Q: The target is UPF0102 protein EBY57_06105, from Actinomycetota.

Target sequence: MADSYRRGVLAERRVALNYQRCGFVVLERNWRCRAGELDLIVARDSTLVIVEVKWRRSAHFGGPAAAVTETKQSRMRAATAIWLAEHPEWSQRDDVAMRFDVAAVTGGEINILESAF

Starting nanobody, numbered sequentially along the chain: QVQLQESGGGLVQPGGSLRLSCAASGTFIKLLVLGWYRQAPGKERELVASIADEDIPNYAESVEGRFTISRDNVKNTLYLQMNSLKPEDTAMYYCRDLFRGSWGQGTQVTVSS

Predicted structure:
């Protein structure tokens, strides 16, 4: 298993700790279903956040690196719907606010784009 | 603002079928992640079926194989086809945008022997 896999795991752990320092609890890590995979699901009070973690090993990738493609957004929404079906403690609440964040990890920096899509 | 209106409920015998409708206005339903919930007397609401982008469906175990969720983007309407109905399916049924949390008035389904 390559260094990129281990660095991806470390990036996700760092992002999770960043949310935890802000008062969030981690509900899921690398949750999988037939529609796809969700990197992190975190919650605070009535706020539920699905986080896509994007890690870059080097700066040679061009363009806006934090962008999530339309196809990926669709799969994330579908996976979230499945997760909600399995978690009535969240899907039955009237007061839940949901959002999709992107956490861009480059070297030692974490940049969170809240409500990215 | 998105508005959802349920219809199609009624009284039916065990083994029977019903088709529920959820008419949407204020947006196109293809842009939403929609689901059907139900609430039986004395019970919590439960998600029984959902449909997401590209018509990917999901079902609760209790209704798998008996219920079919679908949508008609031209009519801007979500459907729930309920077959092989059981008394345990008796409930108020609601359609909902899963991410925004708004609840409608619901439509009553009663399955009685």
């Amino acid at each position: 298993m390559a260094d990129s896999y281990r660095r991806g795991v470390l990036a996700e752990r760092r992002v999770a700790l960043n949310y935890q320092r802000c008062g969030f609890v981690v509900l899921e890590r690398n949750w999988r279903c037939r529609a796809g995979e969700l990197d992190l699901i975190v919650a605070r009070d009535s706020t539920l956040v699905i986080v896509e973690v994007k890690w870059r090993r080097s700066a040679h990738f061009g363009g806006p690196a934090a962008a999530v493609t339309e196809t990926k957004q669709s799969r994330m929404r579908a996976a979230t719907a499945i997760w909600l079906a399995e978690h009535p403690e969240w899907s039955q609440r009237d007061d839940v606010a949901m959002r999709f964040d992107v956490a861009a990890v480059t070297g030692g920096e974490i940049n969170i784009l809240e409500s990215a899509f | 603002q998105v508005q959802l209106q349920e219809s199609g409920g009624g009284l039916v015998q065990p083994g029977g079928s019903l088709r529920l409708s959820c008419a949407a206005s204020g947006t196109f339903i293809k842009l939403l992640v929609l689901g059907w919930y139900r609430q039986a007397p004395g019970k919590e609401r439960e998600l029984v079926a959902s449909i997401a982008d590209e018509d990917i469906p999901n079902y609760a175990e209790s209704v798998e194989g008996r219920f079919t969720i679908s949508r008609d983007n031209v009519k801007n309407t979500l459907y729930l086809q309920m077959n092989s109905l059981k008394p345990e399916d008796t409930a108020m049924y609601y359609c909902r945008d899963l991410f925004r949390g708004s609840w409608g008035q619901g439509t009553q389904v009663t399955v009685s022997s």

A: All structures and effects on binding here are a model's predictions, not measurements.

Q: How does predicted binding shift, if at all, with the binder mutations F28L and N58M?

A: It shifts downward. Before the change, F28 in CDR1 has no stable contact, while N58 in CDR2 rests against the target's I82. Afterwards the model cannot place the binder reliably. Replacing a small amide with a longer, nonpolar methionine may spoil the fit, but F28 could also be supporting its own loop. The starting design stays.

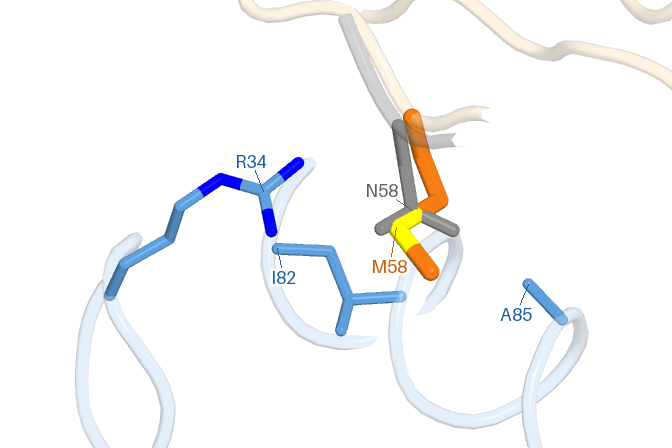
N58M near the target's R34, I82 and A85, with the old side chain gray, the new one orange and target residues blue. Each close-up shows one of several predicted models, with close polar atoms joined by dashes; the description keeps to bonds found in a majority of the models.

Q: Do D53Y and I56A raise, lower or preserve predicted binding?

A: They lower it, and leave the pose uncertain. In CDR2, the binder's D53 hydrogen-bonds to the target's S74 and forms a salt bridge with R77, both on a helix. Tyrosine is bulkier and lacks the negative charge, which is a plausible cause. The binder's I56 only grazes the target's R34 and A78, though its share cannot be separated out.

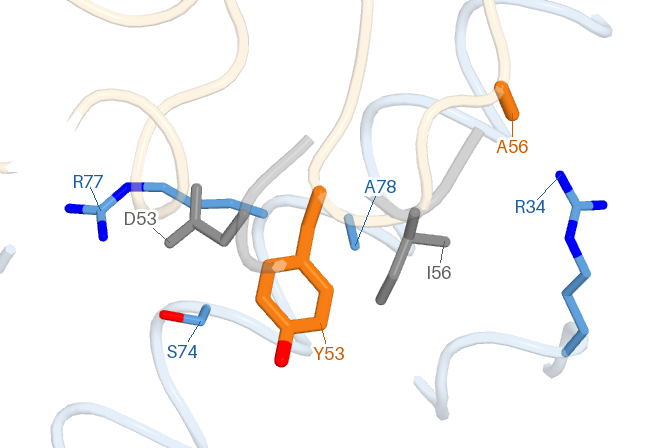
D53Y and I56A with the target's R34, S74, R77 and A78.

Q: How do R96K and F99T, both in CDR3, affect the computed favourability of binding?

A: It is essentially unaffected. The binder's R96 hardly reaches the target, whereas lysine hydrogen-bonds to the backbone of the target's R93. Threonine gives up the phenylalanine's packing against the target's R77, T80, M98 and F100, but makes a backbone-to-backbone hydrogen bond with M98. The binder's V33 and A52 also gain contact with the helix. Gains and losses may cancel, and neither mutation is kept.

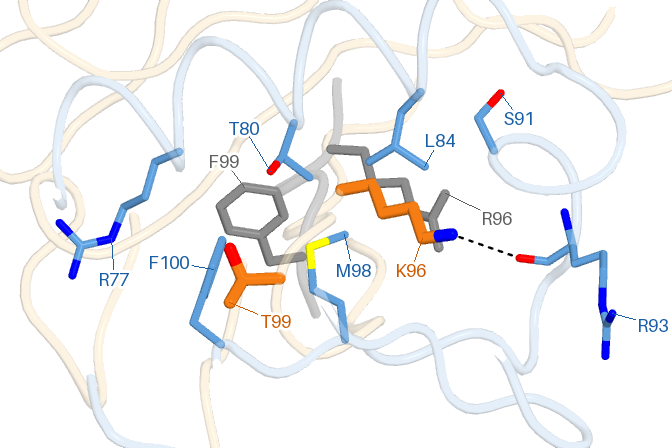
F99T and R96K among the target's R77, T80, L84, S91, R93, M98 and F100.

Q: Would V33A with D53F be expected to disrupt binding?

A: Yes, predicted binding is weaker, and no dependable pose emerges. The binder's V33, in CDR1, and D53 both touch the target's R77. Alanine offers it less surface, and phenylalanine can supply neither the salt bridge nor the side-chain hydrogen bond to S74. Either loss could matter.

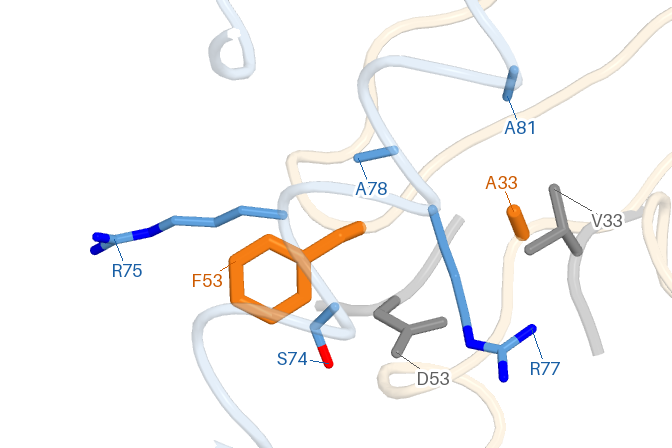
D53F and V33A beside the target's S74, R75, R77, A78 and A81.

Q: Is a design with E54L and L98F predicted to bind better or worse than the best design so far?

A: Far better. In CDR2, glutamate 54 has no stable contact, but leucine lies against the target's S74, R75 and A78. In CDR3, leucine 98 touches the target's A81, whereas phenylalanine reaches L84, S91 and M98 and pairs its backbone with that of M98, a strand residue.

Contacts shift elsewhere too. The binder's R96 gains a hydrogen bond to the backbone of the target's V96, while the binder's P57 loses its bond to R34. Burying more nonpolar surface probably helps, though neither mutation can take the credit alone. Both are carried forward.

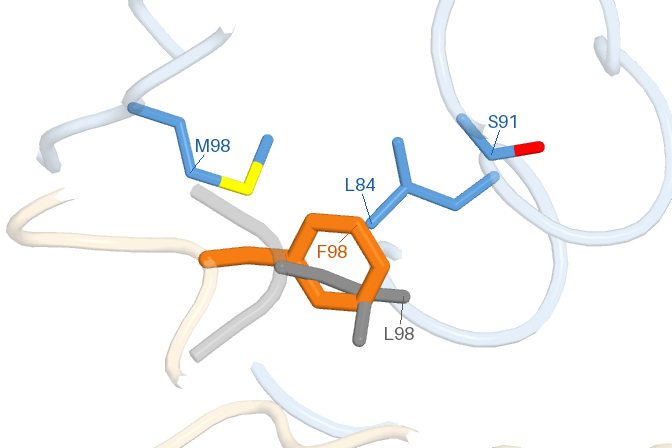
L98F with the target's L84, S91 and M98, the old binder laid onto the new pose.

Q: What is the expected affinity change for A52V with N58F?

A: A large decrease, with no reliable pose. In the best design so far, these CDR2 residues sit against the target's helix, A52 on R77 and N58 on A85. Both replacements are bigger, so crowding is a reasonable guess, but there are no new contacts to check it against.

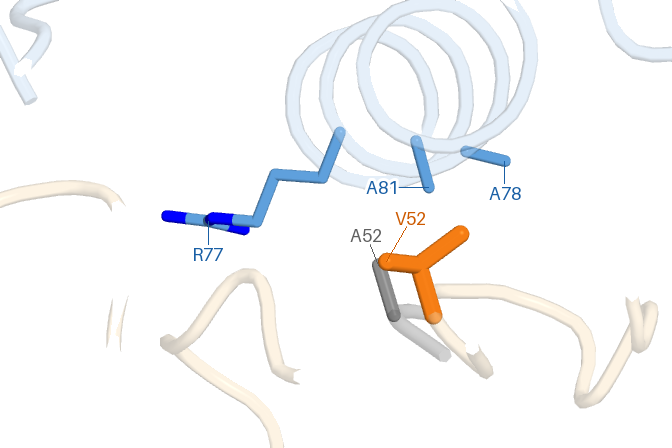
A52V near the target's R77, A78 and A81.

Q: Which way does I56V alone shift predicted binding?

A: Downward. The binder's I56 now rests on A35, in a target loop. Valine, one carbon shorter, loses that contact and only brushes R34. The extra reach of isoleucine appears useful, so it stays.

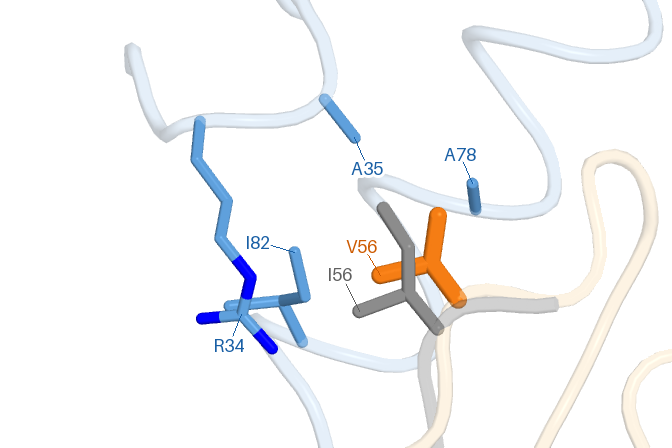
I56V with the target's R34, A35, A78 and I82.

Q: Do L31W and D53Y raise, lower or preserve binding in the model?

A: They lower it sharply, and the binder has no settled placement. L31, in CDR1, only skims the target's R77, and tryptophan needs much more room. Tyrosine again removes the acid that engages the target's S74 and R77. The recurring loss of D53 is suspicious, although the tryptophan could contribute.

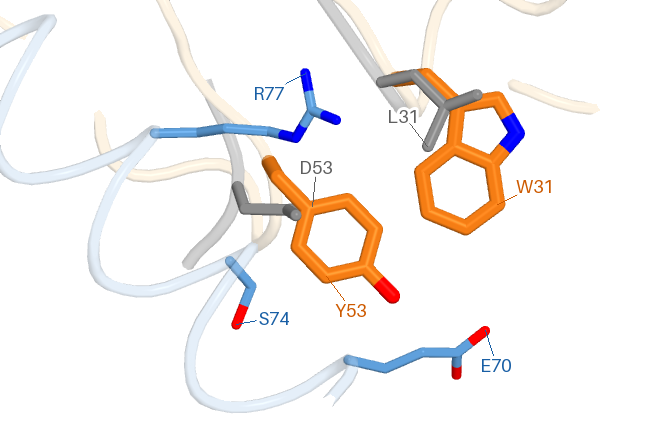
D53Y and L31W near the target's E70, S74 and R77.

Q: What happens to the computed favourability of binding with L31E and D53Q?

A: It goes down a long way, again without a trustworthy pose. Glutamine can still form hydrogen bonds, but it is neutral and longer than aspartate. Glutamate at binder position 31 puts a negative charge elsewhere near the target's R77, yet does not rescue the design. The exact placement of the acid may matter, or position 31 may need its leucine.

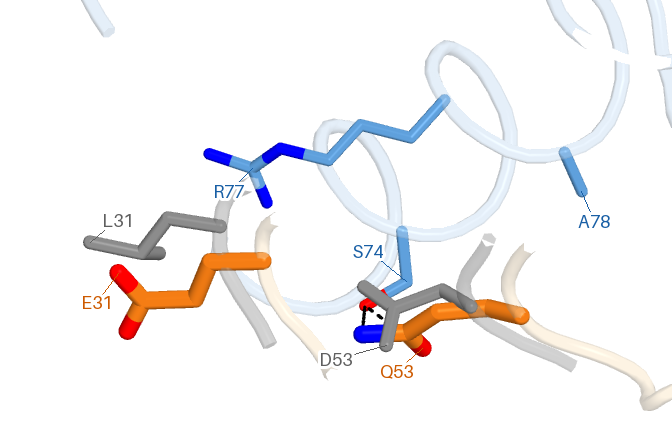
D53Q and L31E with the target's S74, R77 and A78.

Q: Would D53Y with N58A disrupt predicted binding?

A: Yes, severely, and the pose is again unresolved. The salt bridge to the target's R77 is no longer possible, and alanine trims the side chain that meets the target's A85. Every design replacing the binder's D53 has fared worse, which suggests it is an anchor, though each has carried a second mutation.

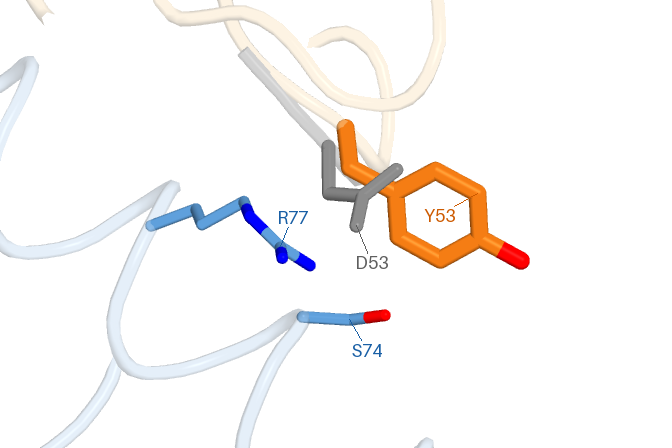
D53Y beside the target's S74 and R77.

Q: Would F99I be predicted to bind better or worse than the best design so far?

A: Better. Both phenylalanine and isoleucine at binder position 99 pack against the target's M98 and F100 and share a backbone hydrogen bond with M98, so the contacts do not explain the gain. One possibility is that isoleucine, which branches close to the backbone, favours the extended shape needed alongside a strand. F99I is carried forward.

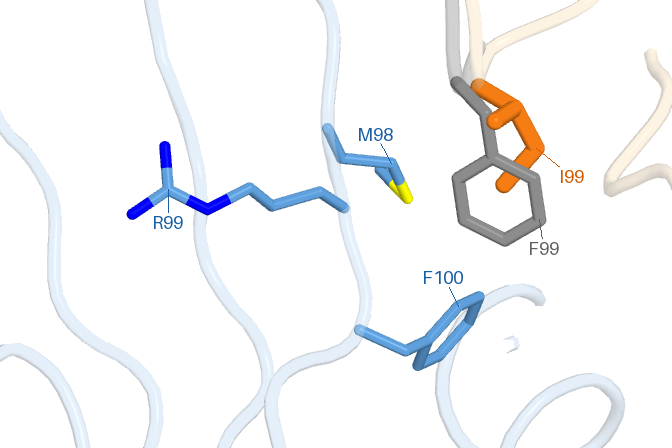
F99I against the target's M98, R99 and F100.

Q: What affinity change is expected from F98I?

A: A large decrease. The binder's F98 touches the target's L84, S91 and M98, but isoleucine keeps only L84. The backbone hydrogen bond to M98 disappears, as does the bond from the binder's framework W103 to the backbone of the target's D94. The compact, branched shape that suits the neighbouring position seems a poor fit here.

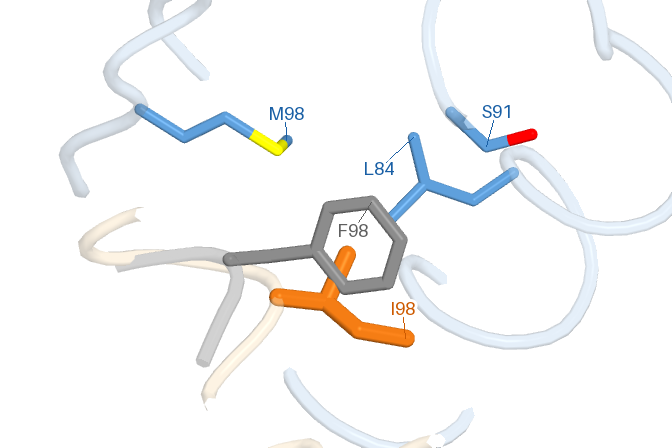
F98I with the target's L84, S91 and M98.

Q: Does F98W shift predicted binding?

A: Not appreciably. Tryptophan keeps the packing against the target's L84, S91 and M98, along with the backbone hydrogen bond. The site apparently accepts a larger ring without rewarding it, and phenylalanine stays.

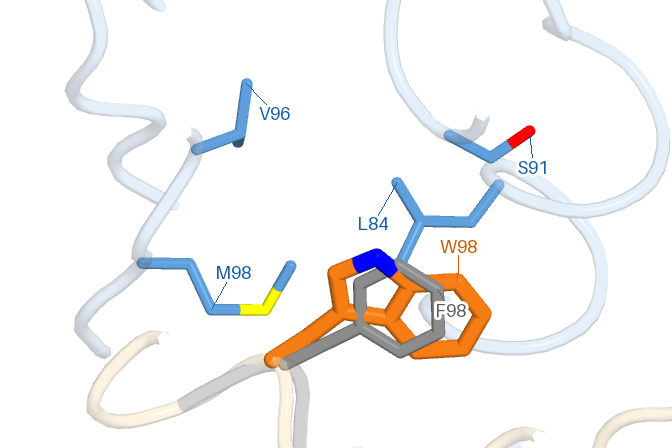
F98W among the target's L84, S91, V96 and M98.

Q: Do V33I and R100S raise, lower or preserve predicted binding?

A: They raise it. Valine at binder position 33 touches the target's R77 and A81, and isoleucine extends that to T80 and F100, spanning helix and strand. At binder position 100, in CDR3, arginine and serine alike make only glancing contact with the target's A97. Fuller packing at 33 is the more visible explanation, but removing a positive charge may also help. Both mutations are carried forward.

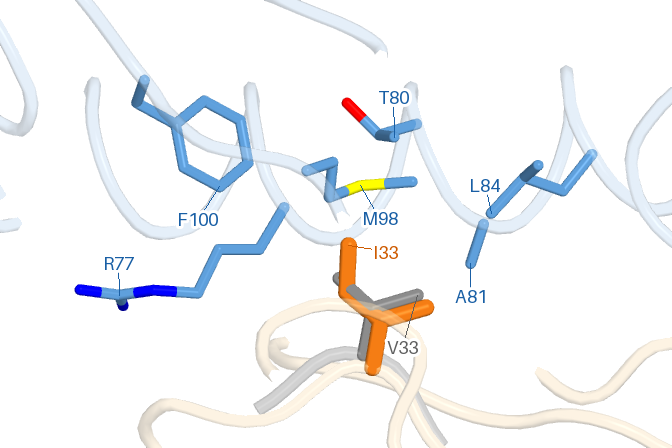
V33I with the target's R77, T80, A81, L84, M98 and F100.

Q: How is the computed favourability of binding affected by L54I and F98M?

A: It stays about the same. Isoleucine 54 covers the target's S74, R75 and A78 as leucine does. Methionine 98 keeps L84 but loses S91 and the backbone bond to the target's M98. Other changes may compensate: the binder's L47, A52 and I56 gain contacts, and its K30 no longer sits close to the like-charged R77 of the target.

So a ring at 98 is not indispensable, and losing that backbone bond is unlikely to explain the whole F98I result. Methionine's flexible, unbranched chain may fit where isoleucine does not. Neither mutation is kept.

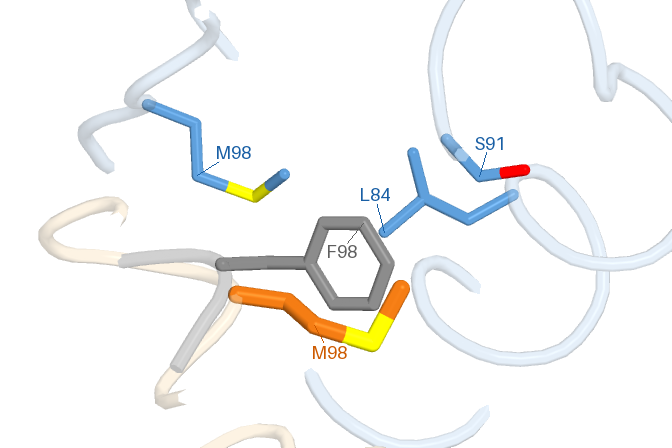
F98M beside the target's L84, S91 and M98.

Q: Would S50V with L54V be expected to disrupt binding?

A: No, predicted binding looks undisturbed. In CDR2, serine 50 is at the fringe of the target's A81 and A85, and valine makes firmer contact with A81. The shorter valine at 54 keeps the target's S74 and A78 but loses R75. This may be an even trade, and the best design so far stands.

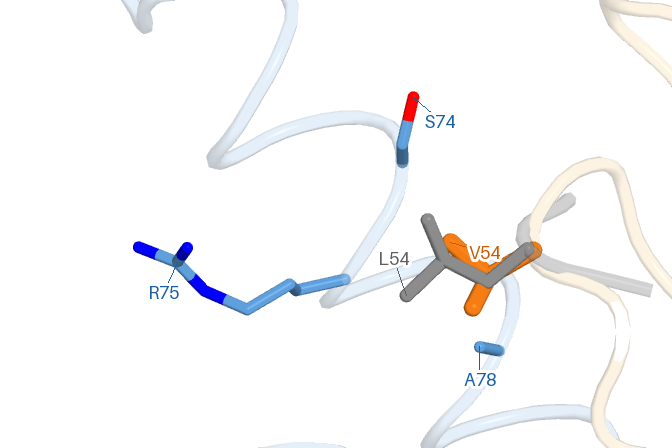
L54V against the target's S74, R75 and A78.

Q: Is a design with P57T and I99F predicted to bind better or worse than the best design so far?

A: Worse. Proline 57 in CDR2 has only marginal contact with the target's R34, and threonine has no stable contact. Phenylalanine 99 keeps the packing on the target's M98 and F100 and the backbone bond, but the binder's I33 loses touch with F100. The result agrees with the earlier preference for isoleucine at 99, though losing proline's rigidity could contribute. Neither mutation is kept.

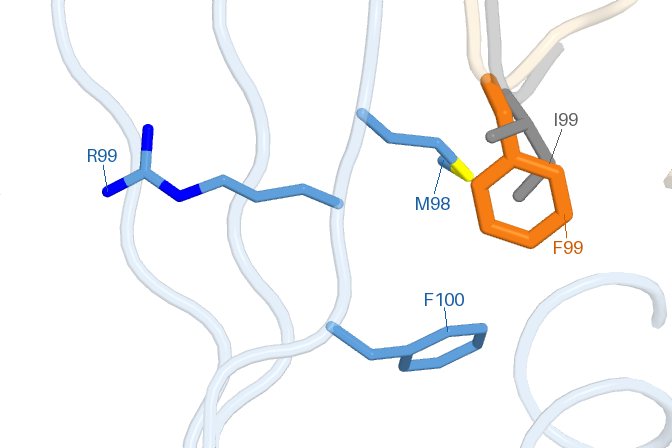
I99F with the target's M98, R99 and F100.

Q: Which design is best overall?

A: The one carrying V33I, E54L, L98F, F99I and R100S. It is predicted to bind far better than the starting design, with a confidently modelled interface.

Final sequence: QVQLQESGGGLVQPGGSLRLSCAASGTFIKLLILGWYRQAPGKERELVASIADLDIPNYAESVEGRFTISRDNVKNTLYLQMNSLKPEDTAMYYCRDFISGSWGQGTQVTVSS

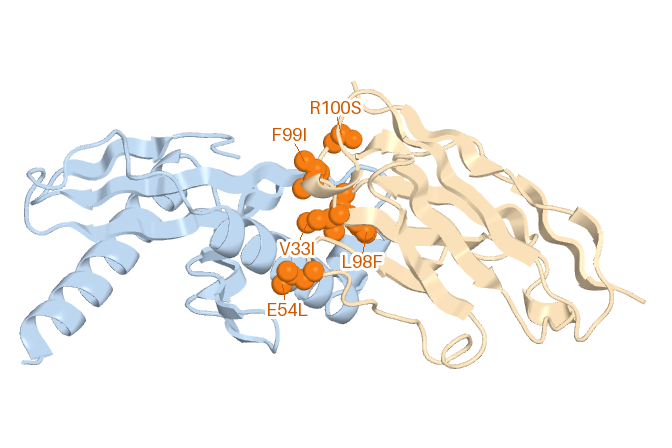
The whole final complex, target pale blue and binder pale orange, with side chains that differ from the start as orange spheres.

Q: What does this target want from a binder?

A: The predictions favour nonpolar packing along the target's helix from S74 to A85 and its strand at M98 and F100, with well-placed polar contacts around it. On the helix, they favour aspartate at binder position 53 to meet S74 and R77, and a nonpolar side chain at 54, where leucine, isoleucine and valine all appear workable. Isoleucine is favoured at 33, between helix and strand, and at 56.

In CDR3, they favour phenylalanine or tryptophan at 98, with methionine tolerated alongside L54I, and isoleucine at 99, pairing its backbone with the target's M98. The binder's Y37, R45, R96 and W103 add polar contacts to the target's stretch from S91 to V96, though their individual worth is untested.

The clearest things to avoid are isoleucine at 98 and shortening 56 to valine. The predictions also argue against replacing D53 or N58 and against enlarging A52, with the caution that those mutations only ever appear in pairs.